Shaping an antibody against a bacterial ferredoxin

The starting design was an antibody Fv that rested against a bacterial ferredoxin, a small iron-sulfur electron carrier, mainly through its CDR-H3 and CDR-L2 loops. Every structure and every effect on binding described here was computed by a predictive model, and none was measured.

The target sequence was: MPHVIAEPCIGVKDRSCQEVCPVECIYDGGDQLYIHPDECIDCGACVPACPVSAIYPQEDLPAEWYSYIEKNRRLSAGPNQHRPEE

The starting design was: VH: QVQLVQSGAEVKKPGSSVKVSCKASGGTFSSYIISWVRQAPGQGLEWMGGIIPIYGTANYAQKFQGRVTITADESTSTAYMELSSLRSEDTAVYYCARSKAPRPPGLGFKVYNFRIWGQGTTVTVSS VL: QSALTQPASVSASPGQSITISCTGTSSDIGDSGYVSWYQQHPGKAPKLLIFDKKPARSGVSHRFSGSKSGNTASLTISGLQAEDEADYYCASSTEDENLVFGTGTKVTVL

Numbering runs sequentially along each chain. Antibody residues are marked heavy or light, and unmarked residues belong to the target.

CDR-H3 covered the target from Q18 to E24, while heavy R98 formed a salt bridge with E86. CDR-L2 lay along the target's tail, from H82 to E85, with light K54 reaching across to Y27 and E39. Each candidate was made from the best design so far, the parent sequence, and compared with it.

The first candidate was heavy K100Q/R103I. The lysine had hydrogen-bonded to the Q18 backbone and leaned on E19, and the arginine had rested against V20 and A45. The pair was predicted to be very harmful, and no reliable binding arrangement emerged. Removing positive charges beside an acidic surface may have been costly, though neither change was tested alone.

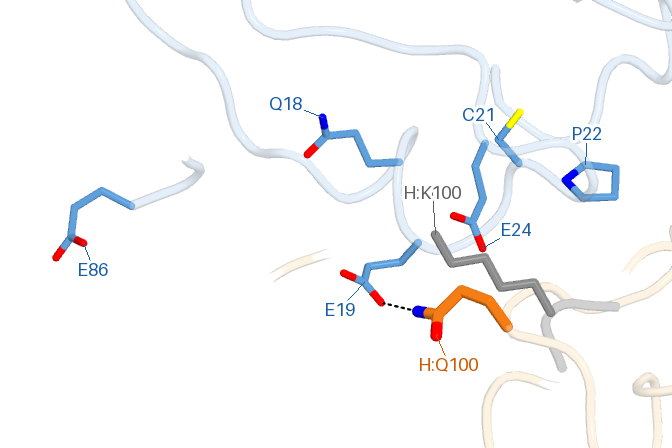
Heavy K100Q near Q18, E19 and E24, with the old side chain in gray, the new one in orange and target residues in blue. Here and below, any dashes link polar atoms that lie close in one sampled model; the text counts only contacts that most of the models share.

Heavy R98Y/L107F replaced the arginine paired with E86 and a leucine touching C43. It came out far behind in the prediction. The antibody could not be placed with confidence, perhaps because of the missing salt bridge, the added bulk or both.

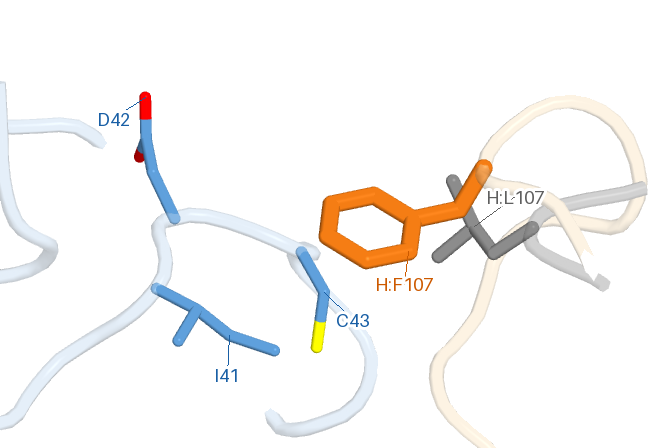
Heavy L107F beside I41, D42 and C43.

Light P55W altered a proline that lay against H82 and shared a backbone hydrogen bond with R83. The predicted effect was negative. The arrangement became uncertain, possibly because tryptophan was too bulky for this close approach between backbones.

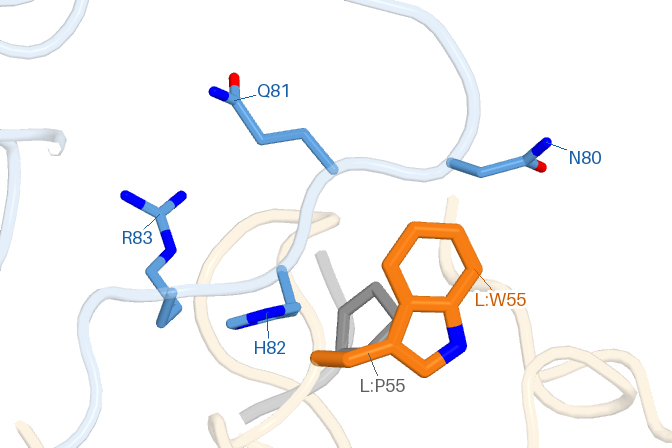
Light P55W overlaid on the parent's pose, near H82 and R83.

Heavy N113D with light P55M changed the same proline and an asparagine hydrogen-bonded to E24. This was expected to reduce affinity sharply. No dependable complex resulted. Aspartate could have repelled E24, but its effect could not be separated from the methionine's.

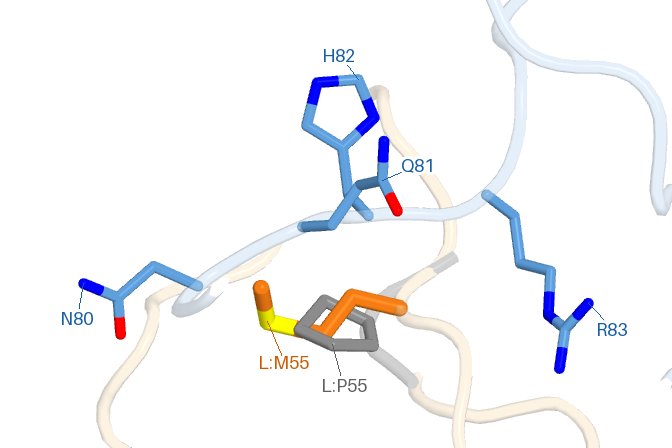
Light P55M overlaid on the parent's pose, alongside N80 to R83.

Heavy I116G removed a side chain that only grazed E86. The change was predicted to be helpful, and this candidate became the parent sequence. Glycine made no consistent target contact, so the contacts did not explain the gain. It may have let the base of CDR-H3 settle differently.

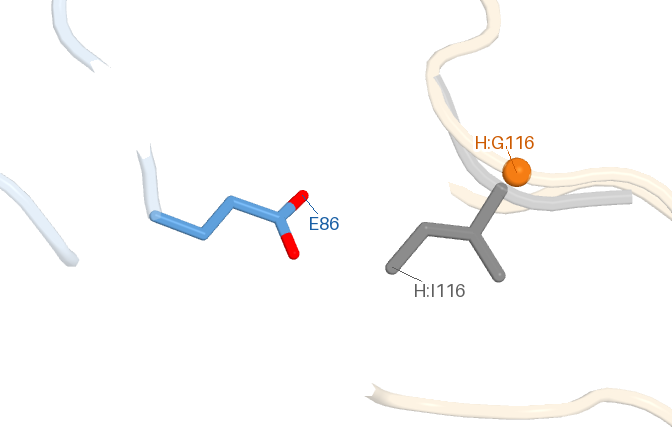
Heavy I116G near E86.

Next came heavy P102A, at a proline resting on P22. The predicted effect was strongly negative. Alanine still touched P22, and heavy K100 gained contact with E19, but heavy R103 left V20, light P55 left H82, and light D52 lost its salt bridge to R83. Losses across both chains suggested that the rigid proline had helped position the whole interface.

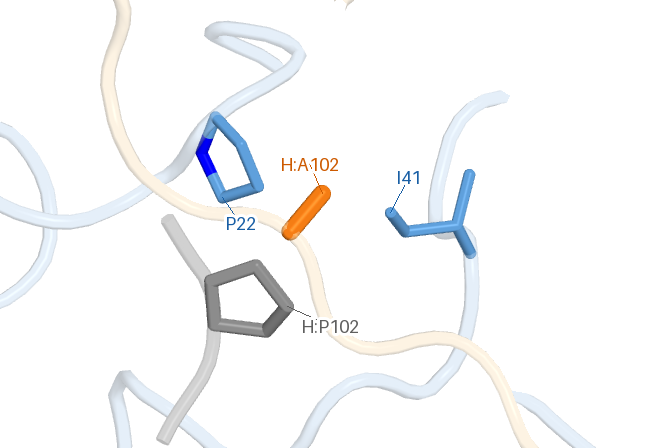
Heavy P102A near P22 and I41, with the parent overlaid on the new pose.

Light P55R/R57S replaced the proline beside H82 and R83, together with an arginine that by now only brushed H82, R83 and E85. It came out ahead in the prediction, and both changes joined heavy I116G in the parent sequence. Light R55 kept the proline's contacts and added a backbone hydrogen bond to Q81, while light S57 stayed peripheral. Unlike proline, arginine has a backbone NH to donate, which plausibly improved pairing with the tail, although either change could have contributed.

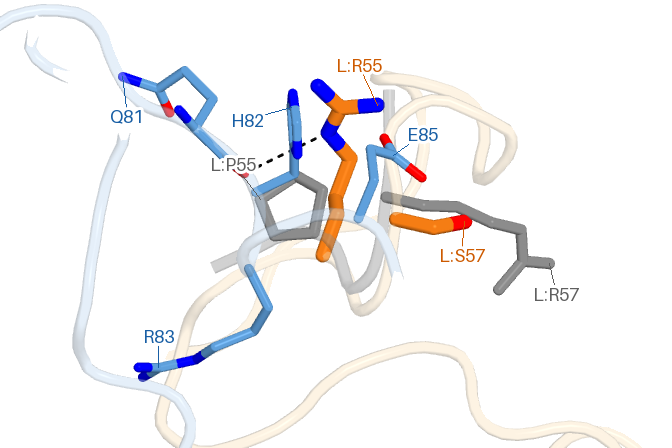
Light P55R/R57S alongside Q81, H82, R83 and E85.

Heavy Y112R exchanged a tyrosine that lay over P22, V23 and I41. It was expected to reduce affinity. Arginine found no lasting partner, and light Y34 lost its hold on I41 and the E39 backbone. Heavy K100 gained a salt bridge to E24 and heavy V111 met V23, but these apparently could not replace an aromatic ring on a nonpolar patch.

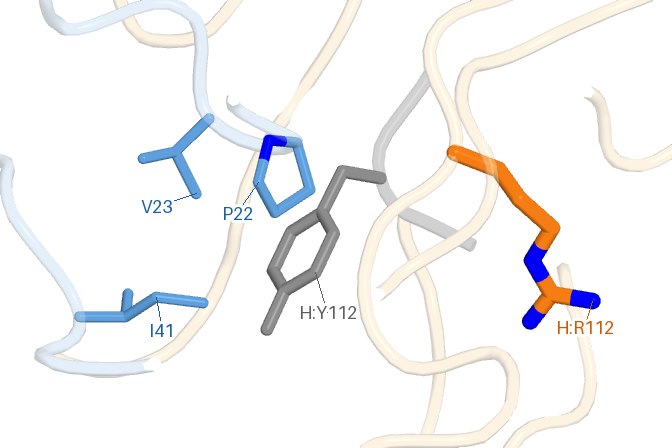
Heavy Y112R beside P22, V23 and I41.

In light K54Y/S58Q, the original lysine had hydrogen-bonded to Y27, formed a salt bridge with E39 and touched H82 and R83. The serine had touched H82 and hydrogen-bonded to E85. The prediction put this candidate far behind. It had no convincing placement, and disrupting either set of polar contacts could have been responsible.

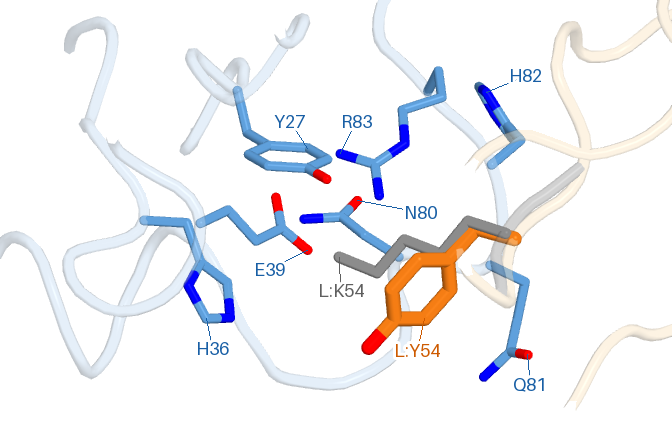
Light K54Y overlaid on the parent's pose, near Y27, E39 and R83.

Heavy A101Y enlarged a residue that scarcely reached V20. It was predicted to be harmless but no help, and the parent sequence was retained. Light H62 picked up a contact with N80, yet the tyrosine itself still only skimmed V20, suggesting that its ring lay outside the interface.

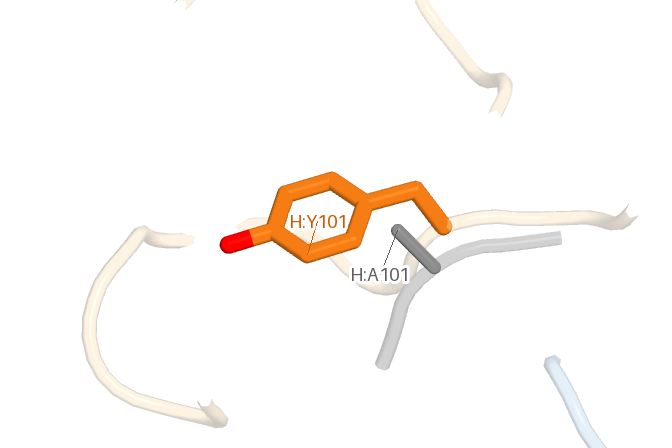
Heavy A101Y, with no target residue close enough to be drawn.

Light K54W/R55S changed the lysine linking Y27 and E39 and the arginine running along Q81 to R83. A large loss of affinity was predicted, with no trustworthy pose. Tryptophan could not supply the salt bridge to E39, a likely cost, though the serine may also have mattered.

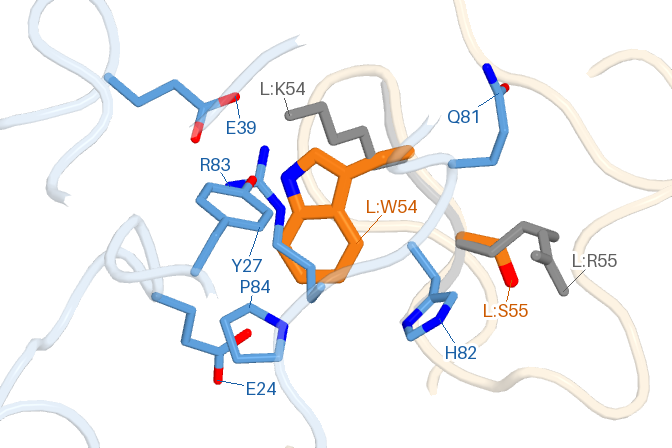
Light K54W/R55S overlaid on the parent's pose, near Y27, E39 and Q81 to P84.

Heavy R103Y replaced an arginine whose backbone hydrogen-bonded to that of A45. The predicted effect was neutral, so the change was not carried forward. Tyrosine preserved the bond and rested against V20 and A45. A contact made through the backbone apparently did not need the charge.

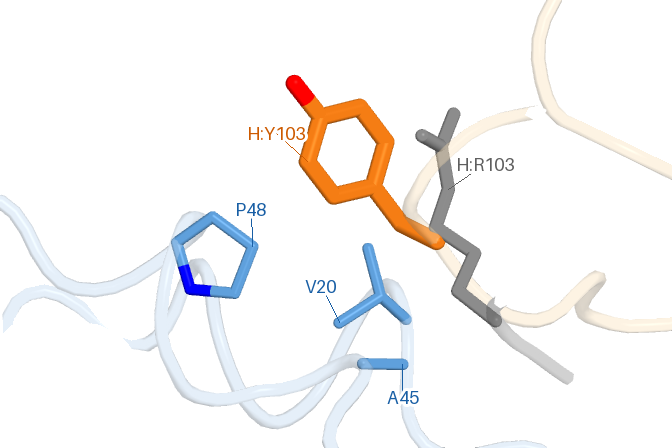
Heavy R103Y near V20, A45 and P48.

Heavy N113A with light S57R changed an asparagine now only just touching E24 and a serine on the fringe of H82, R83 and E85. The combination was predicted to be very harmful. Alanine had no stable contact, the restored arginine grazed R83 and E85, and heavy K100 gained a salt bridge to E24. These contacts did not account for so large a drop.

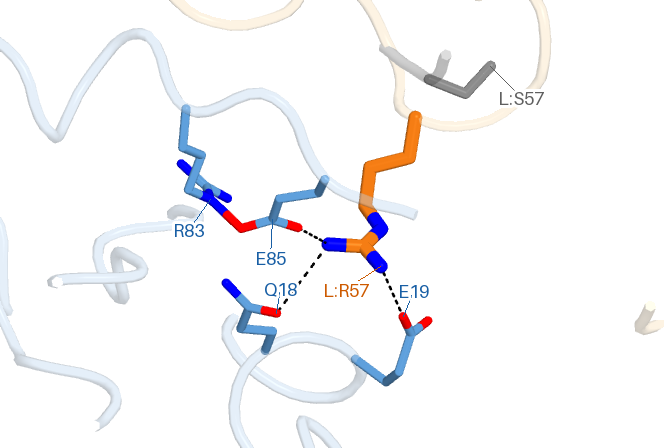
Light S57R with Q18, E19, R83 and E85, the parent overlaid on the new pose.

Light K54H changed only the lysine that engaged Y27, E39 and the tail. It fell far behind in the prediction. Histidine stayed against H82 and R83 but made neither the hydrogen bond to Y27 nor the salt bridge to E39. Being shorter and mostly uncharged, it probably lacked both the reach and the attraction.

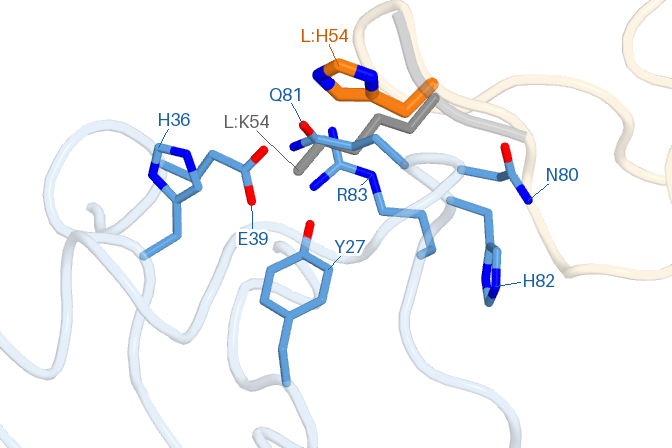
Light K54H among Y27, E39, H82 and R83.

Light R55K swapped the arginine that touched H82 and paired with the Q81 and R83 backbones. Predicted affinity was about unchanged, and arginine stayed. Lysine retained the H82 and R83 contacts without the bond to Q81, which suggested that this bond alone did not explain the earlier gain.

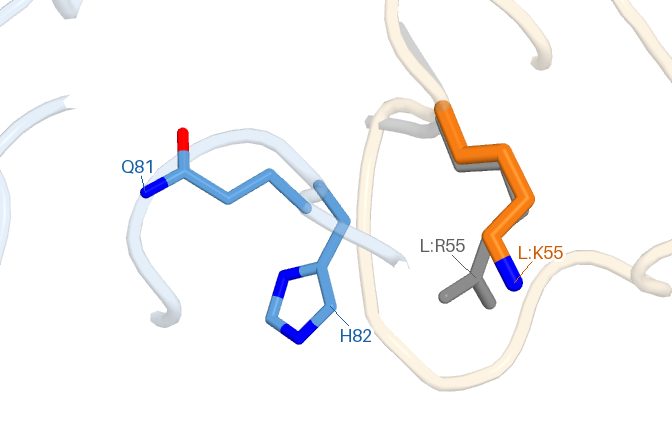
Light R55K beside Q81 and H82.

Light D52T/S58Y replaced an aspartate that sat near E39 and formed a salt bridge with R83, along with the serine bonded to E85. Affinity was expected to fall steeply. Threonine merely brushed Y27 and E39, and tyrosine brushed P84. Although light Y34 and light F51 gained contacts with E39 and E24 respectively, light F51 lost its hydrogen bond to R83, and heavy R98 and heavy R115 both lost E86. The pair seemed to have loosened the grip on the tail.

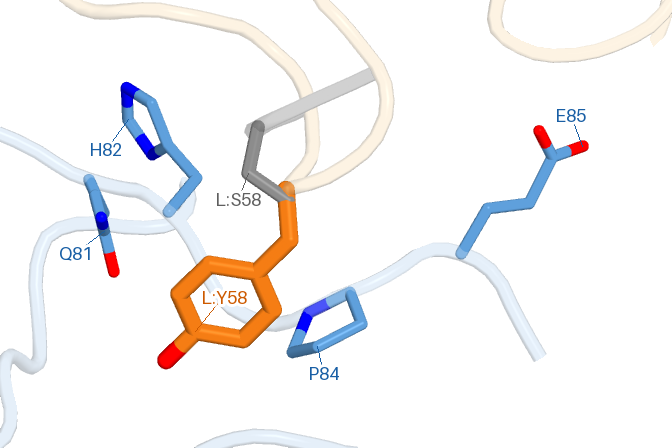
Light S58Y near H82, P84 and E85.

Light K54R again replaced the lysine bonded to Y27 and E39. It came out level in the prediction and was not adopted. Arginine kept both interactions and added hydrogen bonds to the G78 and Q81 backbones. Set beside histidine, this suggested that a long, positive side chain mattered more than extra bonds.

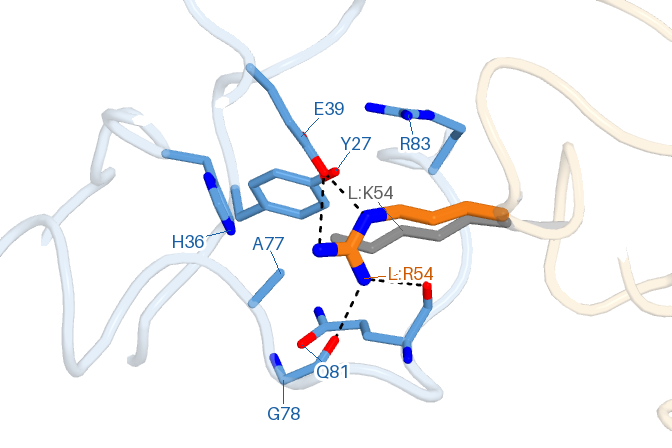
Light K54R among Y27, E39, G78 and Q81.

Light F51Y/K54P changed that lysine and a framework phenylalanine that lay against V23 and R83, with a backbone hydrogen bond to the latter. The predicted effect was severely negative, and the complex was left poorly defined. Proline could not reproduce the lysine's bonds and may have distorted the loop, while the tyrosine's share remained unknown.

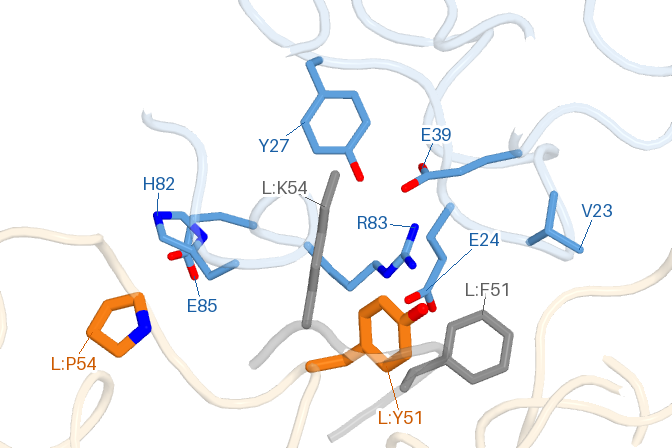
Light F51Y/K54P overlaid on the parent's pose, near V23, Y27, E39 and R83.

The best design overall carried heavy I116G and light P55R/R57S. It came out far ahead of the start in the prediction, with a moderately confident interface.

Its sequence was: VH: QVQLVQSGAEVKKPGSSVKVSCKASGGTFSSYIISWVRQAPGQGLEWMGGIIPIYGTANYAQKFQGRVTITADESTSTAYMELSSLRSEDTAVYYCARSKAPRPPGLGFKVYNFRGWGQGTTVTVSS VL: QSALTQPASVSASPGQSITISCTGTSSDIGDSGYVSWYQQHPGKAPKLLIFDKKRASSGVSHRFSGSKSGNTASLTISGLQAEDEADYYCASSTEDENLVFGTGTKVTVL

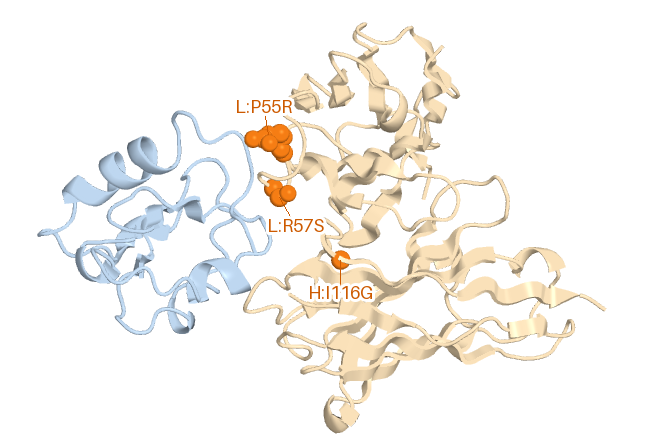
The final complex, with the target in pale blue, the antibody in pale orange and the changed side chains as orange spheres.

Taken together, the predictions favored a binder that covered the target's nonpolar patch, met the surrounding acids with positive charges and held the tail. Aromatic rings at heavy Y112, light Y34 and light F51 covered the patch around V23. A long positive side chain at light 54, either lysine or arginine, reached Y27 and E39, while heavy R98 and heavy R115 paired with E86 and E24. Along the tail, the favored designs had aspartate at light 52 facing R83, arginine or lysine at light 55 and a small hydrogen-bonding serine at light 58, though the evidence for light 52 and 58 came from combined changes.

The predictions also favored proline at heavy 102 and glycine at heavy 116, probably for loop shape, and tolerated tyrosine at heavy 101 or 103. They argued against putting arginine on the nonpolar patch, placing tryptophan at light 55, or giving up the length and charge at light 54.